Substitutions in a minibinder against bacterial dihydrofolate reductase

Target, bacterial dihydrofolate reductase: MQALSLIVAHADNRVIGHNNQLPWHLPEDLKRFKQLTMGHHIIMGRKTYESLGRLLPGRTTVIVTRDTEYTVEGAKVVHSLPQALAACAGDEEPFLIGGAEMYAQGLPYVTRLYITRVYAHVGGDAFFPEIEMHEWELVSEEGHTSENGLHYSDMVYQRR

Starting binder: MLDDDEYVYIFLQLRHELDAMAAAGRLSDEQLEERFSFYLSGVKGLYRRGQITGEEYRRFLRVILDFYESRNPEAARRVREAMAELDAAEQ

Predicted structure:
Amino acid sequence: MQALSLIVAHADNRVIGHNNQLPWHLPEDLKRFKQLTMGHHIIMGRKTYESLGRLLPGRTTVIVTRDTEYTVEGAKVVHSLPQALAACAGDEEPFLIGGAEMYAQGLPYVTRLYITRVYAHVGGDAFFPEIEMHEWELVSEEGHTSENGLHYSDMVYQRR
Amino acid sequence: MLDDDEYVYIFLQLRHELDAMAAAGRLSDEQLEERFSFYLSGVKGLYRRGQITGEEYRRFLRVILDFYESRNPEAARRVREAMAELDAAEQ
């Protein structure tokens, strides 16, 4: 099976008020994101690309759209998720980065999950997705405290 | 100023969280309001501290507006006010 990874961060509902910064603004985790994705393909839908408005240096962007005339200089444009995976042939770890339609189509193909969960305290109202342990094995979990005192965990899951 | 990697990471995580909430469909009005206040103040903070450009700020506001427009009219109104303030400041 072609390798495909997904990387996300999620904050519990009660993570608020830290220097007017978003909870996933974690300098250490940004370095990890860059290190993991550098030199790889990143797959996104056209809507996500257009809302983002830029390409990441050192990564090969693959944009999925049904518009056969759509082009973006510096990116590969394909017309289905199977075509996106084919465009990533030879890449040991391409990344699926969104949006919602790409996740729905792509999640069955994802073989590894990198999840950062940011906690305010125990019992937060988190919208963290339930991981089906029948399908996924937790292969790594590291707890951290950020410079501003936020607790977070870096978790890696592998599809069984 | 955030570099490209920092901007993209933060932007994608906001989009991912909003998409997950949209898919879940189980949020109370209170949860939506708490999350909204946090997102708006966080993104405004990035802009006011000079960590993102006005264009980047507008892109964050657009993503927030697109999610809240059909879910919380007051939140949507506040995002439109922030966009209007940005437009005025760039004149």
């Amino acid at each position: 099976m072609q390798a495909l990874s997904l990387i996300v961060a999620h904050a519990d509902n009660r993570v608020i008020g830290h220097n007017n910064q978003l909870p996933w603004h974690l300098p250490e985790d940004l370095k990890r994101f860059k290190q993991l994705t550098m030199g790889h393909h990143i797959i996104m839908g056209r809507k996500t690309y257009e809302s983002l408005g830029r390409l990441l240096p050192g990564r090969t962007t693959v944009i999925v759209t049904r518009d056969t005339e759509y082009t973006v200089e510096g990116a590969k444009v394909v017309h289905s998720l199977p075509q996106a995976l084919a465009a990533c042939a030879g890449d040991e770890e391409p990344f699926l980065i969104g949006g919602a339609e790409m996740y729905a189509q792509g999640l069955p193909y994802v073989t590894r999950l990198y999840i950062t969960r940011v906690y305010a305290h125990v019992g937060g109202d988190a919208f963290f997705p339930e991981i089906e342990m029948h399908e996924w094995e937790l292969v790594s979990e590291e707890g951290h405290t950020s410079e501003n005192g936020l607790h977070y965990s870096d978790m890696v899951y592998q599809r069984r | 100023m955030l570099d490209d990697d920092e901007y993209v990471y933060i932007f994608l995580q906001l989009r991912h969280e909003l998409d997950a909430m949209a898919a879940a469909g189980r949020l109370s009005d209170e949860q939506l309001e708490e999350r909204f206040s946090f997102y708006l103040s966080g993104v405004k903070g990035l802009y006011r501290r000079g960590q993102i450009t006005g264009e980047e700020y507008r892109r964050f506001l657009r993503v927030i507006l697109d999610f809240y427009e059909s879910r919380n009219p007051e939140a949507a109104r506040r995002v439109r006010e922030a966009m209007a303030e940005l437009d005025a400041a760039e004149q």

Every structure and binding effect described here was computed, not measured.

Trial 1 made R35F in the binder's second helix, where Arg35 hydrogen-bonded to the target's Asn13 and Ala11 backbone and lay against Phe127. Computed binding held level. Phenylalanine kept only packing on Asn13, suggesting that the arginine's hydrogen bonds contributed little.

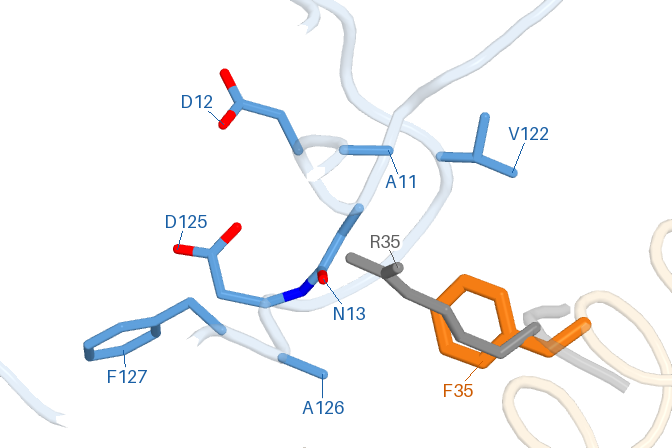
R35F, with the old side chain in gray, the new one in orange and target residues, including Ala11, Asn13 and Phe127, in blue. Throughout, dashed lines are the polar contacts of just the one model drawn; a bond that most other predictions lack is treated as absent in the text.

Trial 2, E17Q, neutralized a first-helix glutamate that hydrogen-bonded to the target's His10 and rested on Trp24. There was no real change in computed binding. Gln17 made no lasting target contact, so the glutamate's interactions appeared dispensable.

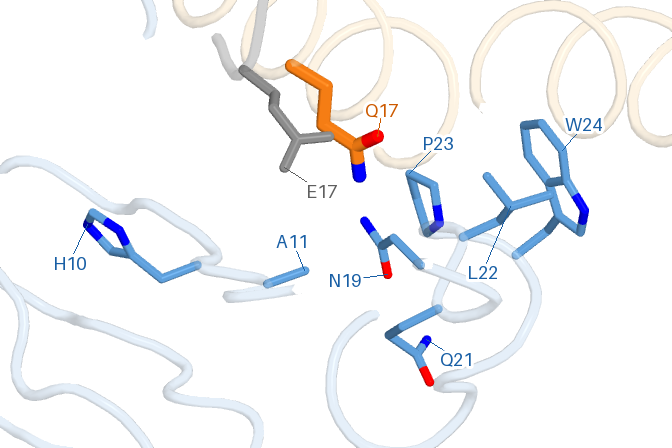
E17Q beside the target's His10 and Trp24.

In trial 3, R49K replaced a second-helix arginine that hydrogen-bonded to the backbone of target Asn19 and Asn20. Computed binding stayed about the same. Lysine kept the positive charge and the bond to Asn19, and the bond to Asn20 was apparently not needed.

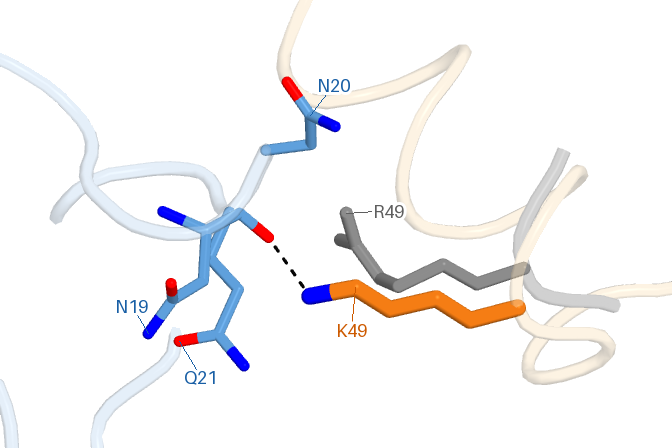
R49K with target Asn19, Asn20 and Gln21.

Trial 4 was V8I, at a first-helix valine nestled against the target's Leu52, Arg54 and Leu56. It left computed binding essentially unchanged. Isoleucine touched the same residues, so this largely hydrophobic patch seemed to accommodate an extra methylene without rewarding it.

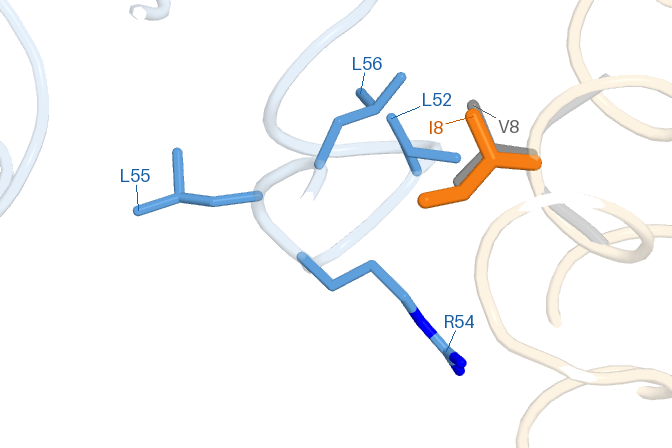
V8I among target Leu52, Arg54 and Leu56.

Trial 5 combined M21W+E56W. The binder's Met21 lay against target Phe127, and Glu56, in the third helix, formed a salt bridge with target Arg54. Computed binding went down. Trp21 only grazed Phe127, while Trp56 touched Arg54 but could not pair with its charge, and the binder's Tyr7 and Val8 lost contact with that arginine. Disruption around Arg54 was a plausible cause, though neither substitution was tested alone.

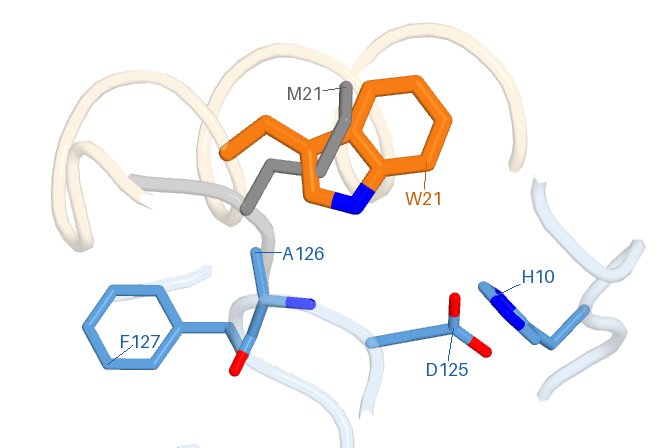
M21W near the target's His10, Asp125 and Phe127.

With R35V, trial 6 again replaced the arginine that reached target Ala11, Asn13 and Phe127. Computed binding barely moved. The short valine had no persistent target contact, strengthening the inference that position 35 carried little of the interface.

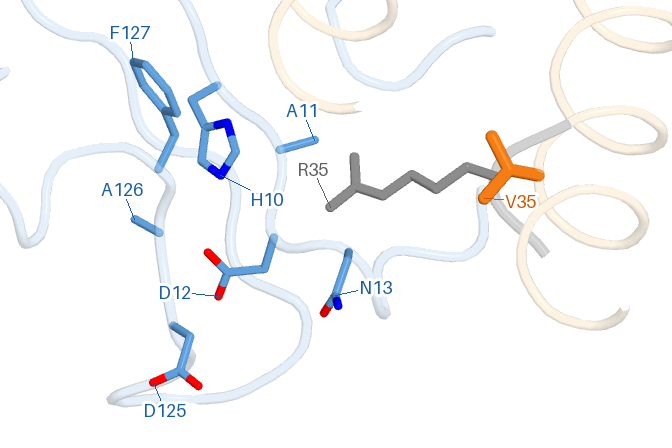
R35V with target Ala11, Asn13 and Phe127.

Trial 7 tested Y9I+L46I. Tyr9, in the first helix, hydrogen-bonded to target Asp29 and sat against Leu30 and Phe33, whereas Leu46 only brushed Asn20, Leu22 and His25. The pair lowered computed binding. Ile9 kept the hydrophobic contacts but had no hydroxyl for Asp29, Ile46 made no stable contact, and the binder's Gln13 and His16 slipped off target Val8. Losing the tyrosine seemed the likelier cause, but the substitutions were not separated.

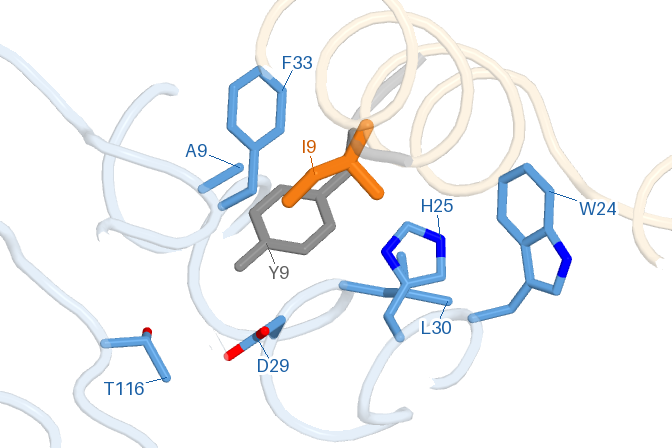
Y9I facing target Asp29, Leu30 and Phe33.

Trial 8, R49N, shortened the side chain that bonded to the target backbone at Asn19 and Asn20. Computed binding was much as before. Asn49 no longer engaged the target, which implied that neither the reach nor the charge of Arg49 mattered much.

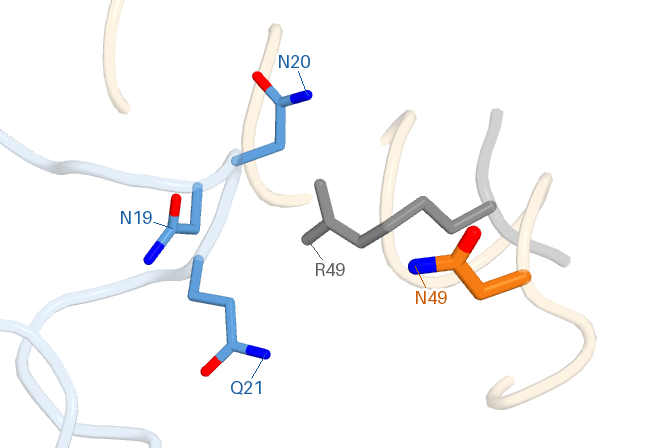
R49N opposite target Asn19, Asn20 and Gln21.

In trial 9, F38Y added a hydroxyl to a second-helix ring that contacted target Val15 and Pro23. This made no appreciable difference to computed binding. Tyr38 stayed on Pro23 and exchanged Val15 for Trp24, apparently an even trade.

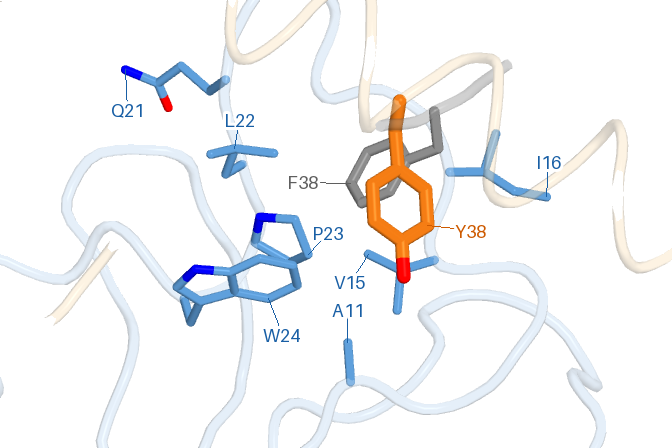
F38Y with the target's Val15, Pro23 and Trp24.

Trial 10 paired D5N+F11Y in the first helix. Asp5 formed salt bridges with target Lys34 and Arg59, and Phe11 lay against Ser51 and Leu52. Computed binding fell sharply. Asn5 still touched Lys34 and hydrogen-bonded to Arg59 but lost the charge pairing. Tyr11 kept the same neighbors without finding a hydrogen-bond partner there, and other contacts along the helix shifted. Either the missing charge or a poorly accommodated hydroxyl could have been costly.

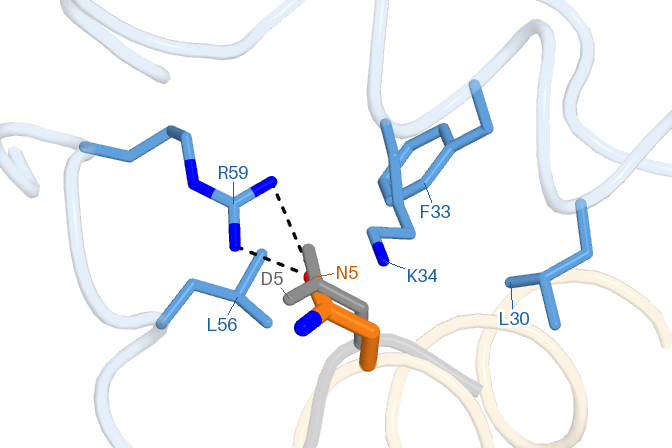
D5N beside target Lys34 and Arg59.

Trial 11 introduced Y7Q. The binder's Tyr7 rested its ring on target Arg54 and hydrogen-bonded to the Leu52 backbone. Computed binding dropped. Gln7 lost that bond and hardly reached Arg54, probably because a flexible amide could not replace the broad surface that a ring offers an arginine.

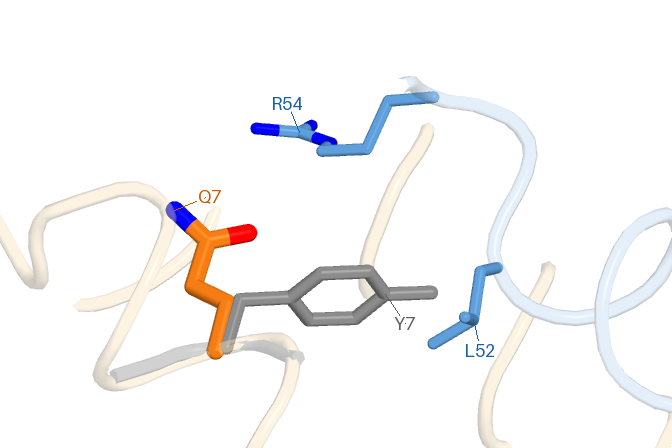
Y7Q next to target Leu52 and Arg54.

Trial 12 made Q51N in a binder loop, at a residue that only skimmed the target's Gln21 and His25. Computed binding remained level. Asn51 retained a faint contact with His25, as might be expected of a peripheral position with little to lose.

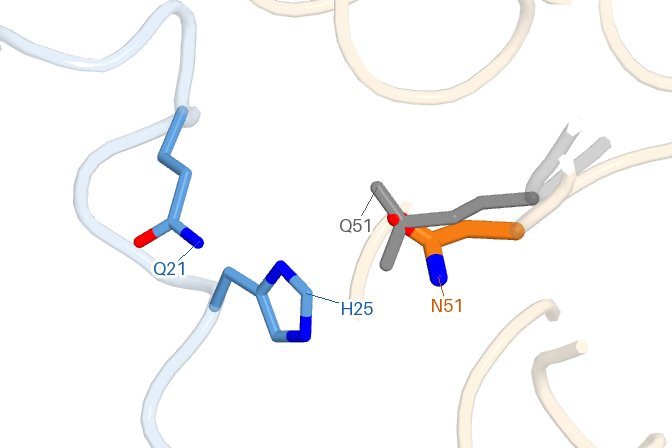
Q51N near target Gln21 and His25.

Trial 13 was D4E+D5N, changing the binder aspartates that formed salt bridges with target Arg54 (Asp4) and with Lys34 and Arg59 (Asp5). Computed binding was about unchanged. Glu4 only brushed the loop from Arg54 to Pro57, and Asn5 again hydrogen-bonded to Arg59. Since D5N was tolerated here, F11Y became the likelier culprit in trial 10, although it was never isolated.

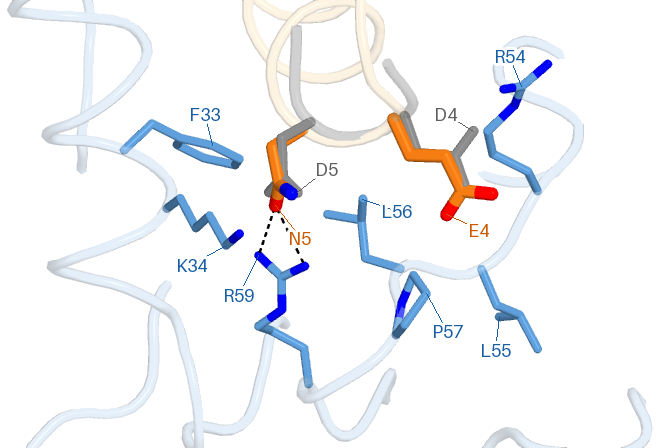
D4E+D5N with target Lys34, Arg54, Pro57 and Arg59.

Trial 14 applied Q13I+G42L. The binder's Gln13 fitted against target Val8, Ala9 and Trp24 and hydrogen-bonded to the Ala9 backbone, while Gly42 lightly touched the loop from Asn20 to Leu22. Computed binding went down steeply. Ile13 lost the bond and most of the packing, Leu42 merely grazed Leu22 and Pro23, and the binder's Leu14 came away from Trp24. A branched, nonpolar residue may have fitted the glutamine's site badly, or leucine may have crowded the loop, and the trial could not distinguish these.

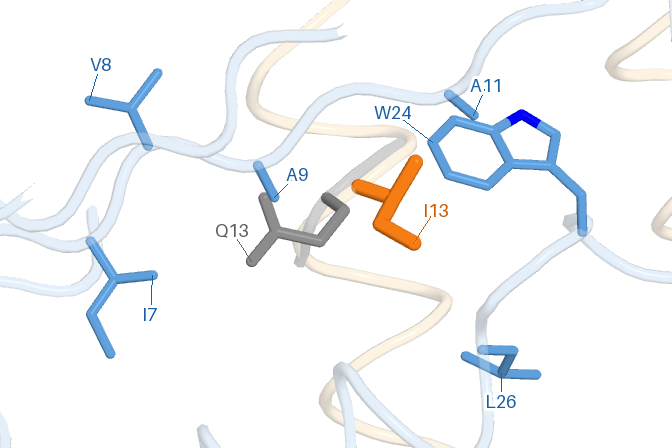
Q13I among target Val8, Ala9, Ala11 and Trp24.

Trial 15 combined Y7F+E17N. Tyr7 contacted target Arg54 and the Leu52 backbone, and Glu17 contacted His10 and Trp24. Computed binding went up, and this design became the baseline, the first to displace the starting sequence. Phe7 stayed on Arg54 and Asn17 on Trp24, but the hydrogen bonds to Leu52 and His10 were gone. Together with Y7Q, this suggested that the ring mattered more than the hydroxyl at position 7. The contacts did not explain the gain, and neither substitution could be credited alone.

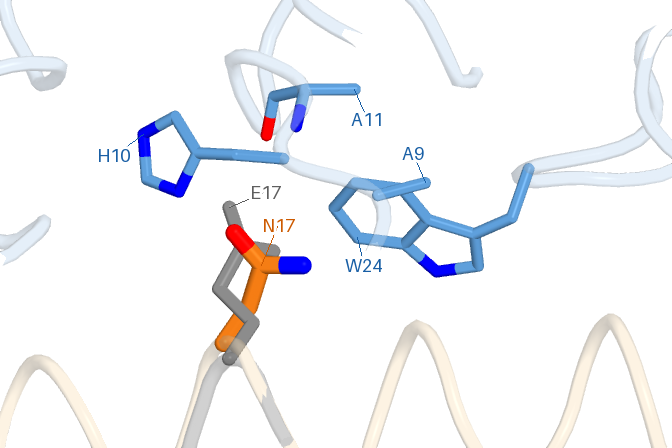
E17N with the target's Ala9, His10, Ala11 and Trp24.

Trial 16 repeated R35V on the new baseline, where Arg35 simply leaned on target Asn13. Computed binding neither rose nor fell appreciably. Val35 touched Ile16 instead, again pointing to a permissive position, and the baseline kept its arginine.

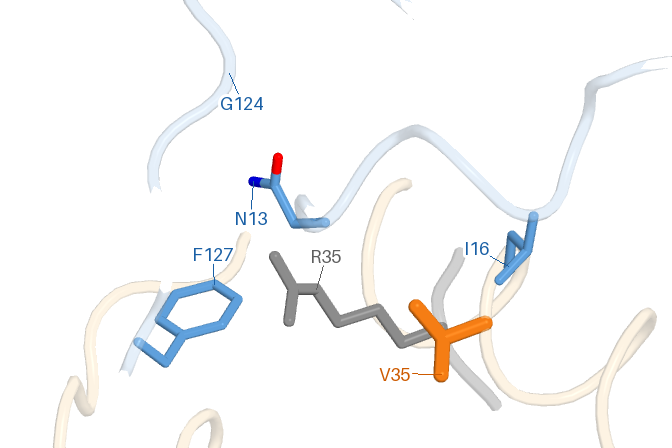
R35V near target Asn13, Ile16 and Phe127.

Trial 17, R15E, reversed a charge in the first helix. In the baseline, Arg15 made only glancing contact with target Lys47, Thr48 and Ser51. Computed binding rose, and the substitution was kept. Glu15 settled against Thr48 and hydrogen-bonded to it. That closer fit probably helped, as may the removal of a positive charge near Lys47, although no salt bridge to the lysine appeared.

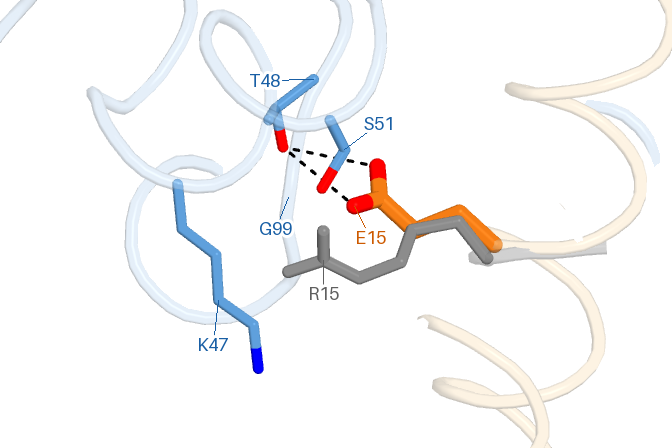
R15E beside target Lys47, Thr48 and Ser51.

The best design carried Y7F+R15E+E17N, with a confidently modelled interface and computed binding far above that of the starting binder.

Final binder: MLDDDEFVYIFLQLEHNLDAMAAAGRLSDEQLEERFSFYLSGVKGLYRRGQITGEEYRRFLRVILDFYESRNPEAARRVREAMAELDAAEQ

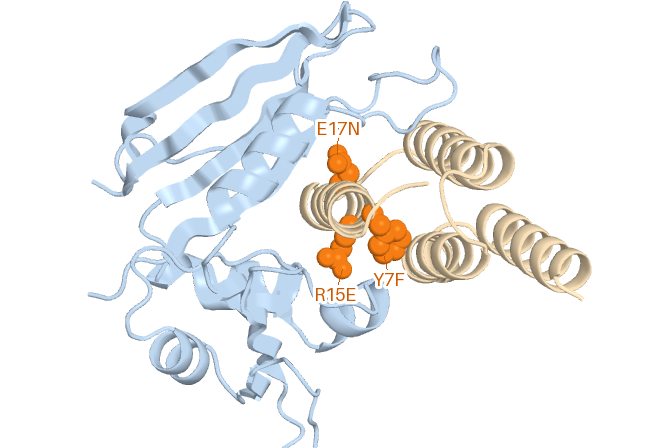
The whole final complex, with the target in pale blue, the binder in pale orange and the side chains that differ from the start as orange spheres.

The predictions favored an interface carried mainly by the binder's first helix. They favored an aromatic ring at position 7 against target Leu52 and Arg54, valine or isoleucine at 8, and glutamate at 15 to bond with Thr48, the only gain traced to a single substitution. Asparagine at 17, beside Trp24 and bonded to the Ala11 backbone in the final model, was favored in combination with Phe7. Paired substitutions argued more tentatively for keeping the binder's Tyr9 on target Asp29, Phe11 on Ser51 and Leu52, Gln13 on Ala9 and Trp24, and Glu56 opposite Arg54. The binder's Leu12, His16 and Asp19 contacted target Ile97, Tyr103 and Ala100, respectively, but were never varied.

Binder positions 35, 49 and 51 tolerated the replacements tried, as did 38 with its ring retained, and none of these raised computed binding. The predictions argued against Y7Q and against the pairs M21W+E56W and Y9I+L46I, and most strongly against D5N+F11Y and Q13I+G42L. Overall, they favored preserving the first helix's close packing and giving its polar side chains suitable partners, while many hydrogen bonds at the edges proved expendable in the models.